Interviewer: How does a small helical protein grip a surface that mixes tryptophan rings, aliphatic side chains and charges of both signs? That is the problem at this site on MoaE, a molybdenum cofactor biosynthesis protein from Bdellovibrio.

The target sequence: MGFIHCEITHEVLSPAKSWDLLQNNTQGAIIWFLGNVRDHNEGQKVTAITYEGISVLGENTLKKICEECHDKWGPDLDFVVVHRVGTLLVGETSIIIGVASPHRVAAYESSRYIIEQIKLRLPIWKKEHYASGKEAWLRGNSLNG

The starting minibinder, 72 residues long: HMTREEKIAFLIVIAQKVKSALWALKDGDAKLKEGAKEFIAKPSFKEDAKLAAELDPSFKEAMALLEKYAAQ

Predicted structure:
Amino acid sequence: MGFIHCEITHEVLSPAKSWDLLQNNTQGAIIWFLGNVRDHNEGQKVTAITYEGISVLGENTLKKICEECHDKWGPDLDFVVVHRVGTLLVGETSIIIGVASPHRVAAYESSRYIIEQIKLRLPIWKKEHYASGKEAWLRGNSLNG
Amino acid sequence: HMTREEKIAFLIVIAQKVKSALWALKDGDAKLKEGAKEFIAKPSFKEDAKLAAELDPSFKEAMALLEKYAAQ
Repeated sequence: MGFIHCEITHEVLSPAKSWDLLQNNTQGAIIWFLGNVRDHNEGQKVTAITYEGISVLGENTLKKICEECHDKWGPDLDFVVVHRVGTLLVGETSIIIGVASPHRVAAYESSRYIIEQIKLRLPIWKKEHYASGKEAWLRGNSLNG
Repeated sequence: HMTREEKIAFLIVIAQKVKSALWALKDGDAKLKEGAKEFIAKPSFKEDAKLAAELDPSFKEAMALLEKYAAQ
């Protein structure tokens, strides 16, 4: 069975740490997704995003999503999924998803599945902070919008 | 002041938070129950729950249910 690391943290995310966790000489393909805070949404200038969630439930949900990928595309997939919570400034990384696989098709399919399932299931929500001083919760879970 | 769309989005997010916390309190193991108790005790959640109940009184019943399961 492949490696699964799922984490919800207040700490600044480290692509280098995630890379080190996913090193495995038996894997031929690695796919990475990084979600960063953008400086705009629907014509409004964004200054920060606050991510709030139920961390224990979120880690369990991410682990189940990765286990579903093992069922669908094989047991040899390695996963790192790390989501930051708290208030993030523009340019900061909110999520890192890494998938390592013996074959590239399984890596692409698993990466896409994880992203789509997070949008539906991950109990993390985001509140945008605008340059105007207004704040608004966005509909849906993390990675939506 | 919130627009209609902002109110709708806010209420949807609070409902999702309530649903997730209720599930964790009702069906979760001890660690998950503790995590949910910590989440609903946060001042940020309590302020949002108060606003949600002002906008839609049905949230008063939802909050009472959360408190009931948190006490178990």

Designer: Every structure and binding effect here is computed, not measured. On the binder's first helix, Phe10, Val13, Gln16 and Lys17 cover the target's Trp125 and Trp137, while Ile12 meets its Arg139. Binder Glu6 and Lys17 form salt bridges with target Lys134 and Glu52, respectively. The binder's Trp23 and second helix lie along the target stretch from Gly53 to Leu57.

Interviewer: Lys31, on the second helix, rests against the target's Val56. What does Lys31 to Glu do?

Designer: Predicted binding is improved, and this mutant becomes the working design. Glu31 also rests against Val56, so the contacts don't explain the gain.

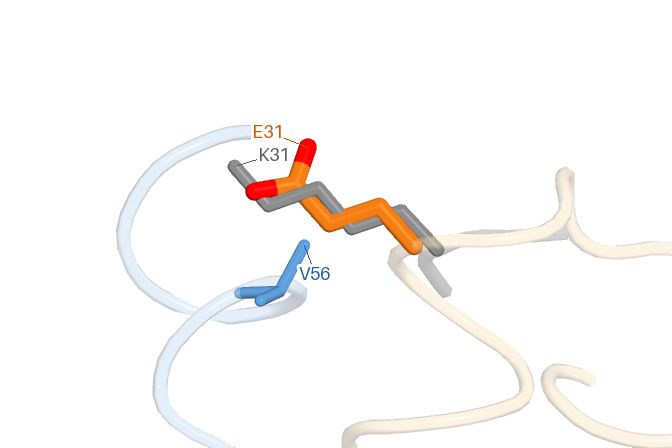
Lys31 to Glu beside target Val56, with the old side chain in gray, the new one in orange and the target in blue. Dashes in these pictures mark polar contacts in a single prediction; the discussion ignores those that don't recur across predictions.

Interviewer: What about Ala9 to Gln, Phe10 to Tyr and Phe39 to Val together? Ala9 touches target Arg139, Phe10 meets Trp137, and Phe39 covers Glu52, Gly53 and Ile54.

Designer: Predicted binding is greatly reduced, and the binder cannot be placed reliably. Valine may cover too little of the surface under Phe39, but any of the mutations could be responsible.

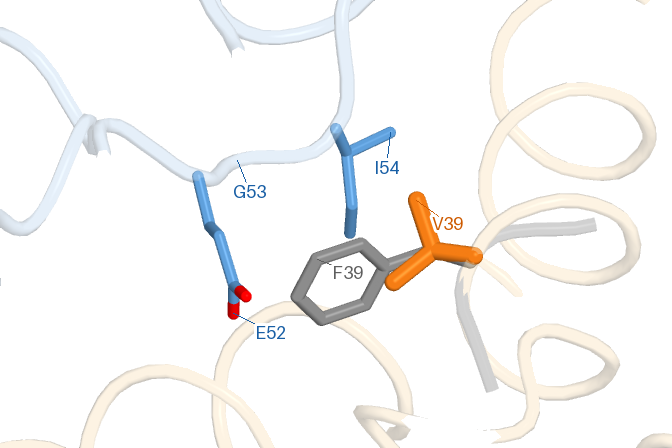
Phe39 to Val, overlaid on the earlier pose, with target Glu52, Gly53 and Ile54.

Interviewer: Take Glu31 to Gln, Leu32 to Met and Phe39 to Ala, all on the second helix. The old residues contact target Val56, Val56 with Leu57, and Glu52 through Ile54, respectively.

Designer: They sharply reduce predicted binding, leaving the pose uncertain. Lost hydrophobic contact is a plausible cause, though the separate effects are unknown.

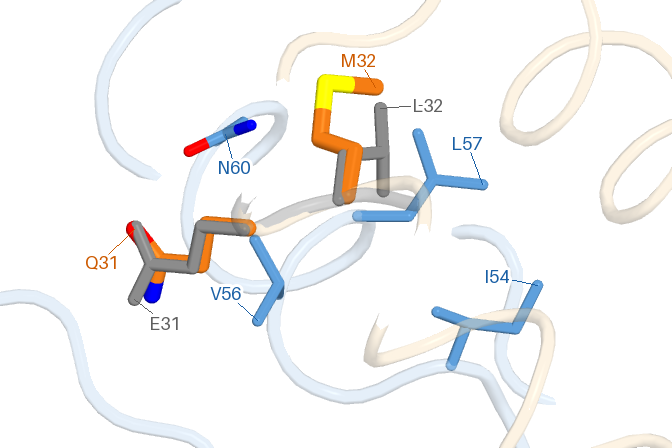
Leu32 to Met and Glu31 to Gln on the earlier pose, near target Ile54, Val56, Leu57 and Asn60.

Interviewer: And Glu6 to Leu, Ala21 to Phe and Leu32 to Asp? Glu6 pairs with target Lys134, Ala21 grazes Ile54, and Leu32 sits against Val56 and Leu57.

Designer: Predicted binding is much reduced, with no dependable arrangement. This mutant removes a salt bridge, adds bulk and puts a charge by nonpolar side chains, and each could hurt.

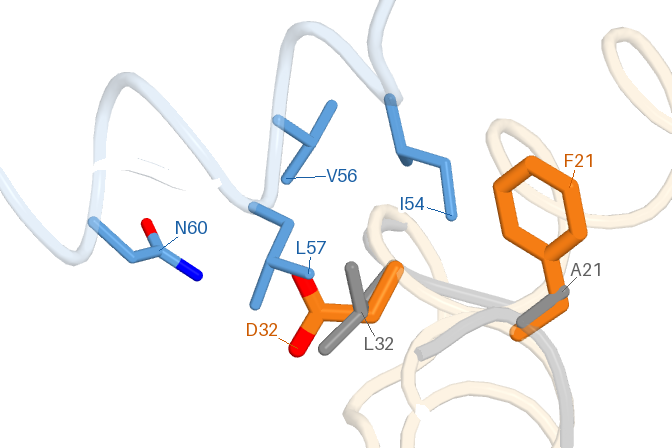
Leu32 to Asp and Ala21 to Phe on the earlier pose, near target Ile54, Val56, Leu57 and Asn60.

Interviewer: Ser44, on the third helix, hydrogen-bonds to target Glu52 at the start but only brushes it in the working design. How does Ser44 to Ala fare?

Designer: It greatly reduces predicted binding, and the placement becomes unreliable. The hydroxyl may support the polar surroundings of Glu52, but so light a contact hardly explains the loss.

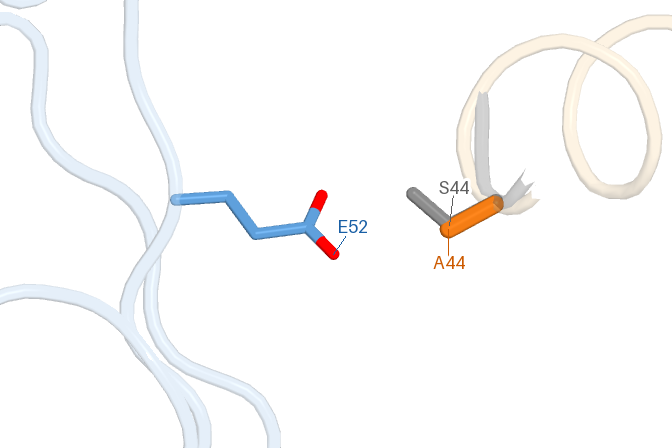
Ser44 to Ala, overlaid on the earlier pose, beside target Glu52.

Interviewer: Lys17 pairs with target Glu52 and lies against Trp125 and Trp137. What happens with Lys17 to Ile?

Designer: Predicted binding is strongly reduced. Isoleucine keeps the Trp125 contact but loses Trp137 and the salt bridge. Lysine probably does two jobs, laying its hydrocarbon stem along the rings while its charged tip reaches the carboxylate.

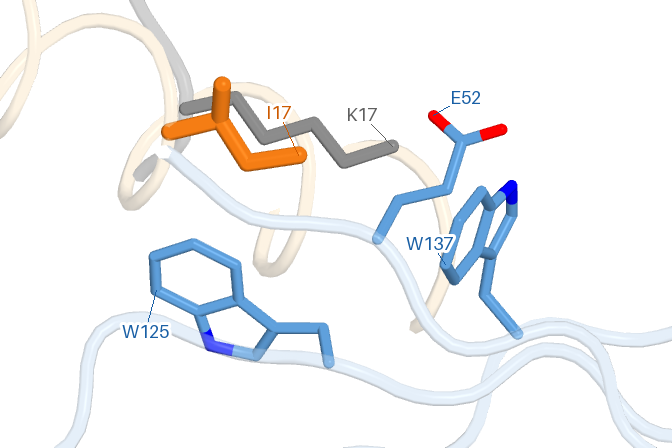
Lys17 to Ile with target Glu52, Trp125 and Trp137.

Interviewer: Glu31 leans on the target's Val56. What about Glu31 to Leu?

Designer: There is a large reduction in predicted binding. The pose shifts, and Leu31 makes no lasting target contact. Lysine and glutamate both touch Val56, which suggests the position suits a flexible stem with a water-loving tip.

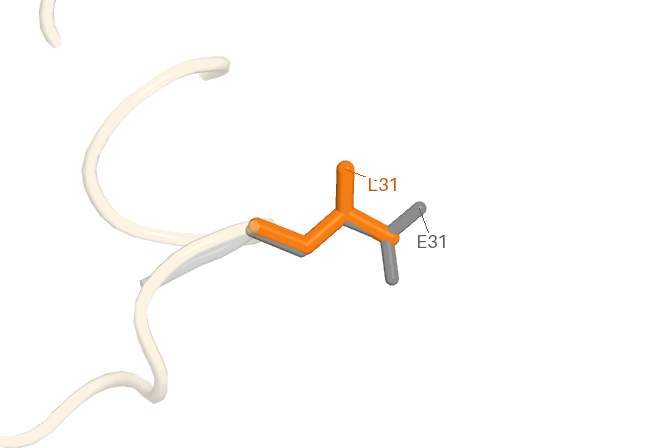
Glu31 to Leu, with the old binder overlaid on the new pose and no target residue close enough to draw.

Interviewer: Trp23, on the first helix, contacts target Leu57. And Trp23 to Ile?

Designer: Predicted binding is reduced by a wide margin. Ile23 has no consistent contact with the target, probably because it lacks the reach of the indole ring.

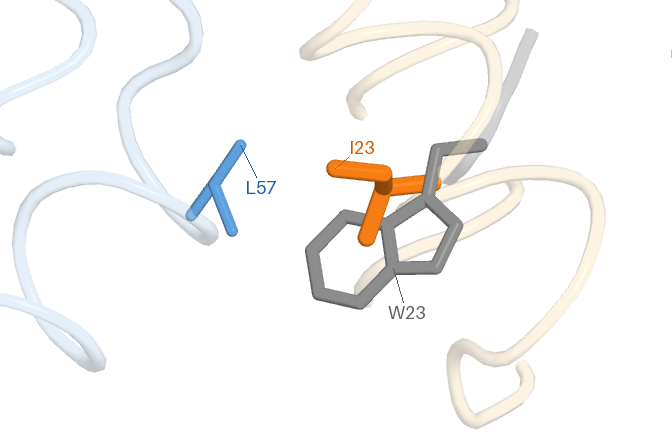
Trp23 to Ile beside target Leu57.

Interviewer: Phe10 lies against the target's Trp137. What does Phe10 to Arg do?

Designer: It severely reduces predicted binding, and no trustworthy pose emerges. Arginine can stack on tryptophan in other settings, but this spot seems to prefer a nonpolar ring.

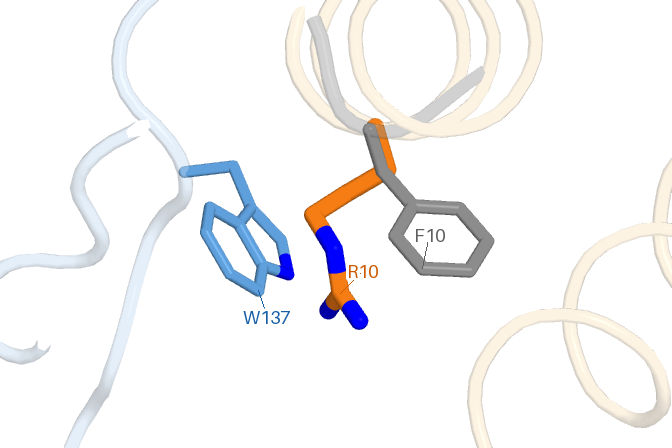
Phe10 to Arg, overlaid on the earlier pose, beside target Trp137.

Interviewer: Back at the residue between target Glu52 and the two tryptophans, what about Lys17 to Leu?

Designer: Predicted binding is greatly reduced, with the binder's position unresolved. Leucine offers hydrocarbon but cannot form a salt bridge, the likely shortcoming.

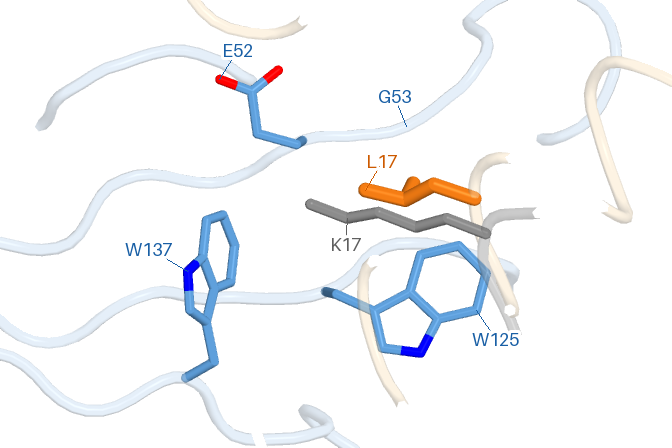
Lys17 to Leu with target Glu52, Gly53, Trp125 and Trp137.

Interviewer: And Lys17 to His, among those same neighbors?

Designer: That also reduces predicted binding sharply and leaves the pose in doubt. Histidine is shorter and mostly uncharged at neutral pH, so it probably makes a poor partner for Glu52 here.

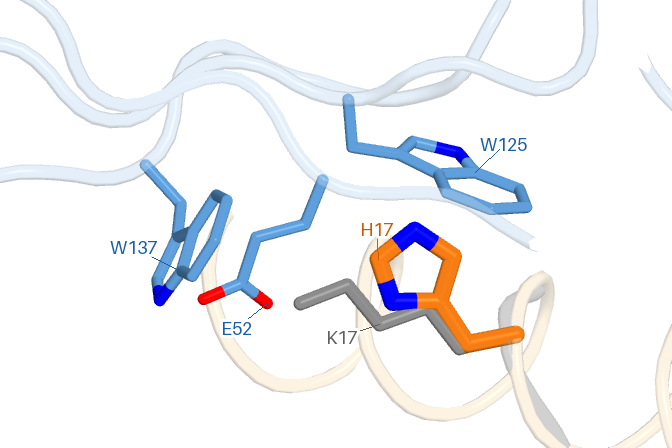
Lys17 to His on the earlier pose, with target Glu52, Trp125 and Trp137.

Interviewer: Consider His1 to Tyr, Val13 to Leu and Ala21 to Phe. His1, at the binder's tip, skims target Lys134, Val13 touches both tryptophans, and Ala21 grazes Ile54.

Designer: Predicted binding is much reduced, without a reliable placement. Larger side chains at 13 or 21 may crowd the interface, but neither mutation is tested alone.

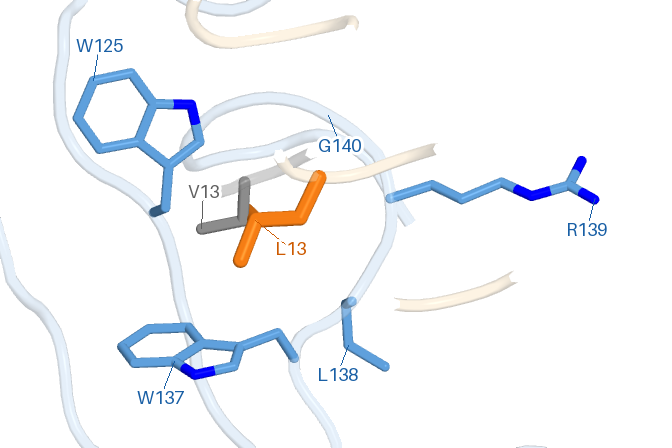
Val13 to Leu with target Trp125, Trp137, Leu138, Arg139 and Gly140.

Interviewer: Phe39 covers target Glu52, Gly53 and Ile54. How about Phe39 to Tyr?

Designer: One added hydroxyl greatly reduces predicted binding, and the pose is uncertain. Glycine lets a ring come close to the backbone, perhaps leaving the hydroxyl neither room nor a partner. A need for a close fit would also agree with the valine and alanine mutants, though those carry other mutations.

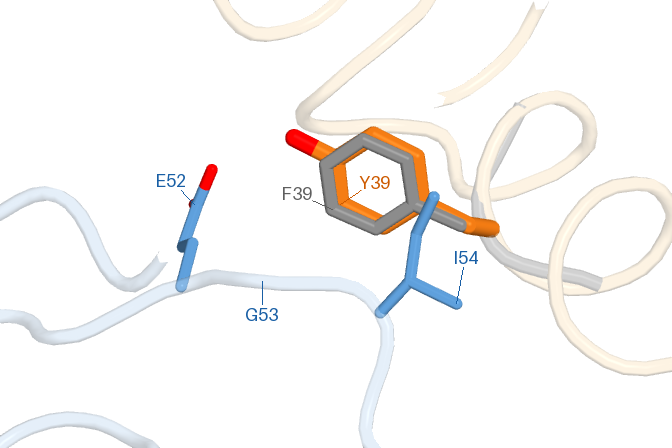
Phe39 to Tyr on the earlier pose, with target Glu52, Gly53 and Ile54.

Interviewer: What about Lys17 to Ala, again facing target Glu52, Trp125 and Trp137?

Designer: Predicted binding is heavily reduced, with no settled arrangement. Alanine has neither the stem nor the charge. Isoleucine, leucine and histidine also lack a long reach ending in a positive charge, so that combination probably matters.

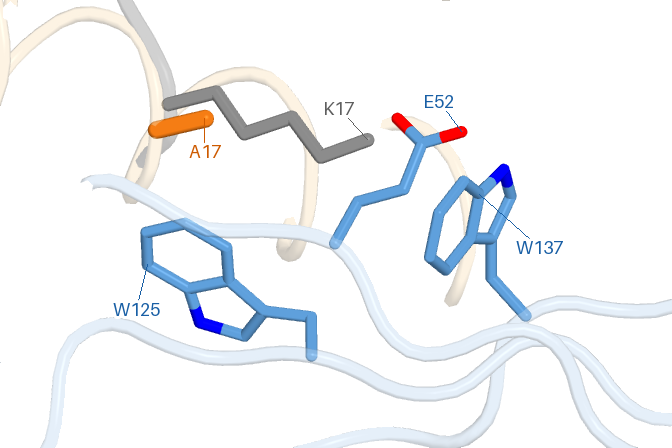
Lys17 to Ala with target Glu52, Trp125 and Trp137.

Interviewer: Gly35, on the second helix, only just reaches target Ile54. What does Gly35 to Ala do?

Designer: It improves predicted binding and joins Glu31 in the working design. The new methyl group rests on target Val56. It probably fills a small gap, and alanine also favors a helix more than glycine does.

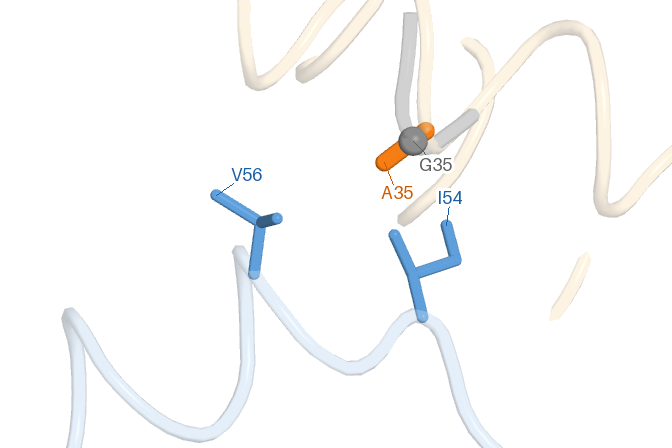
Gly35 to Ala beside target Ile54 and Val56.

Interviewer: Ser20, on the first helix, lightly contacts target Ile54, Leu57, Pro123 and Trp125. And Ser20 to Thr?

Designer: Predicted binding is essentially unchanged, so serine stays. Threonine sits against Trp125, but its weaker preference for helices may offset that contact.

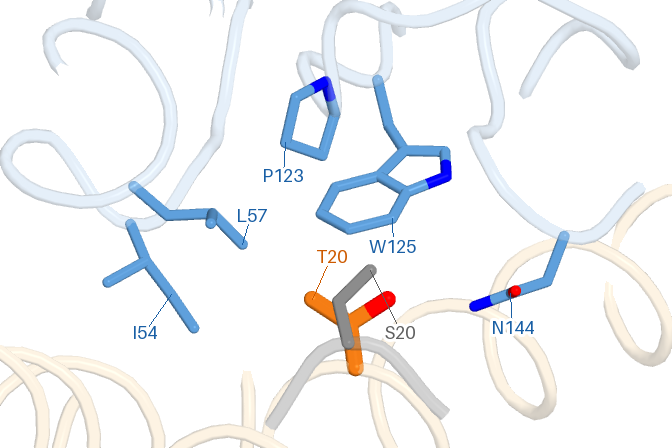
Ser20 to Thr with target Ile54, Leu57, Pro123, Trp125 and Asn144.

Interviewer: What about His1 to Asn, Leu11 to Gln and Leu65 to Glu? His1 skims target Lys134, while the leucines, on the first and fourth helices, make no regular target contact.

Designer: Predicted binding is improved, and all three enter the working design. Asn1 still only skims Lys134, and Gln11 and Glu65 gain no steady partner, so the contacts offer no explanation. More polar side chains may suit the binder's surface, but no single mutation can take the credit.

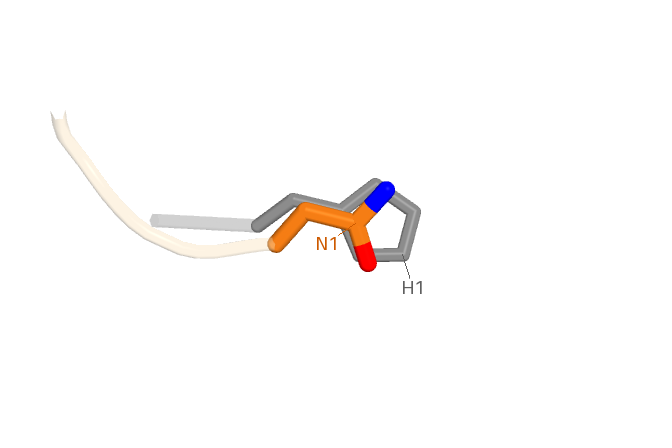
His1 to Asn, with no target residue close enough to draw.

Interviewer: Ala9, on the first helix, now just brushes target Trp137 and Arg139. What happens with Ala9 to Glu?

Designer: Predicted binding is reduced, so alanine stays. Yet Glu9 lies against Arg139, forms a salt bridge with it and hydrogen-bonds to its backbone. Those contacts don't explain the loss, though stripping water from the charges may cost more than the pairing returns.

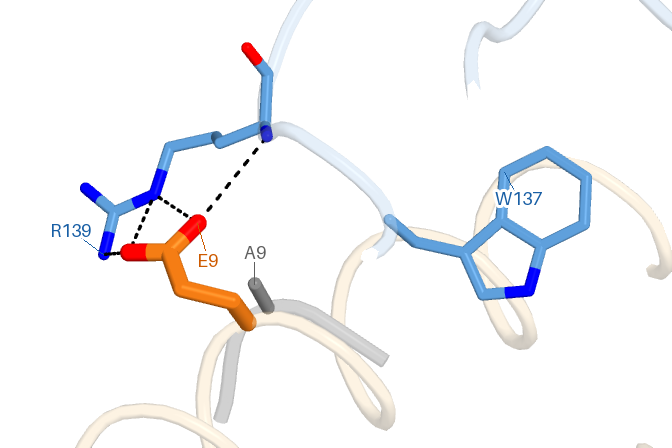
Ala9 to Glu with target Trp137 and Arg139.

Interviewer: Which design comes out best overall?

Designer: The one carrying His1 to Asn, Leu11 to Gln, Lys31 to Glu, Gly35 to Ala and Leu65 to Glu. Its predicted binding is greatly improved over the start, and its interface is modelled with confidence.

Its sequence: NMTREEKIAFQIVIAQKVKSALWALKDGDAELKEAAKEFIAKPSFKEDAKLAAELDPSFKEAMAELEKYAAQ

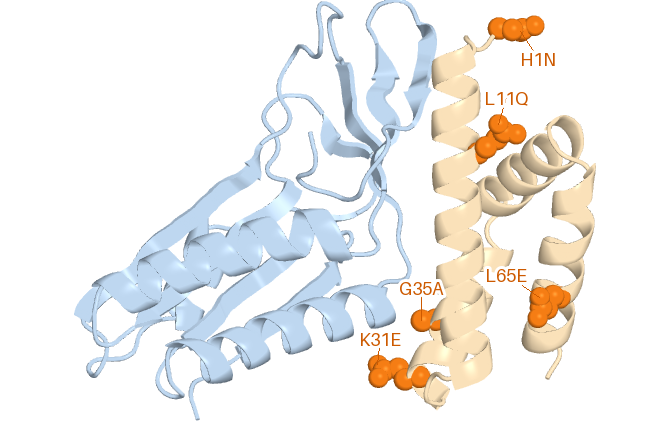
The whole final complex, with the target in pale blue, the binder in pale orange and side chains that differ from the start as orange spheres.

Interviewer: So what does this target want from a binder?

Designer: Around the target's Trp125 and Trp137, the predictions favor a nonpolar ring at binder position 10 and a lysine at 17 that also reaches target Glu52. The binder's Val13 and Gln16 complete that patch, the latter hydrogen-bonding to Trp125, with Glu6 and Ile12 alongside, though none of those four is tested alone.

Along the target's Gly53 to Leu57, they favor closely fitted nonpolar groups: a large ring at binder position 23, alanine at 35, phenylalanine at 39 and probably leucine at 32. They also favor glutamate at 31, serine at 44 and, as a set, Asn1, Gln11 and Glu65.

They argue against trading away Lys17, shrinking Trp23, adding a hydroxyl to Phe39 or removing one from Ser44. Nor do they reward matching chemistry by proximity alone: leucine at 31 near a target valine, and glutamate at 9 near a target arginine, both reduce predicted binding.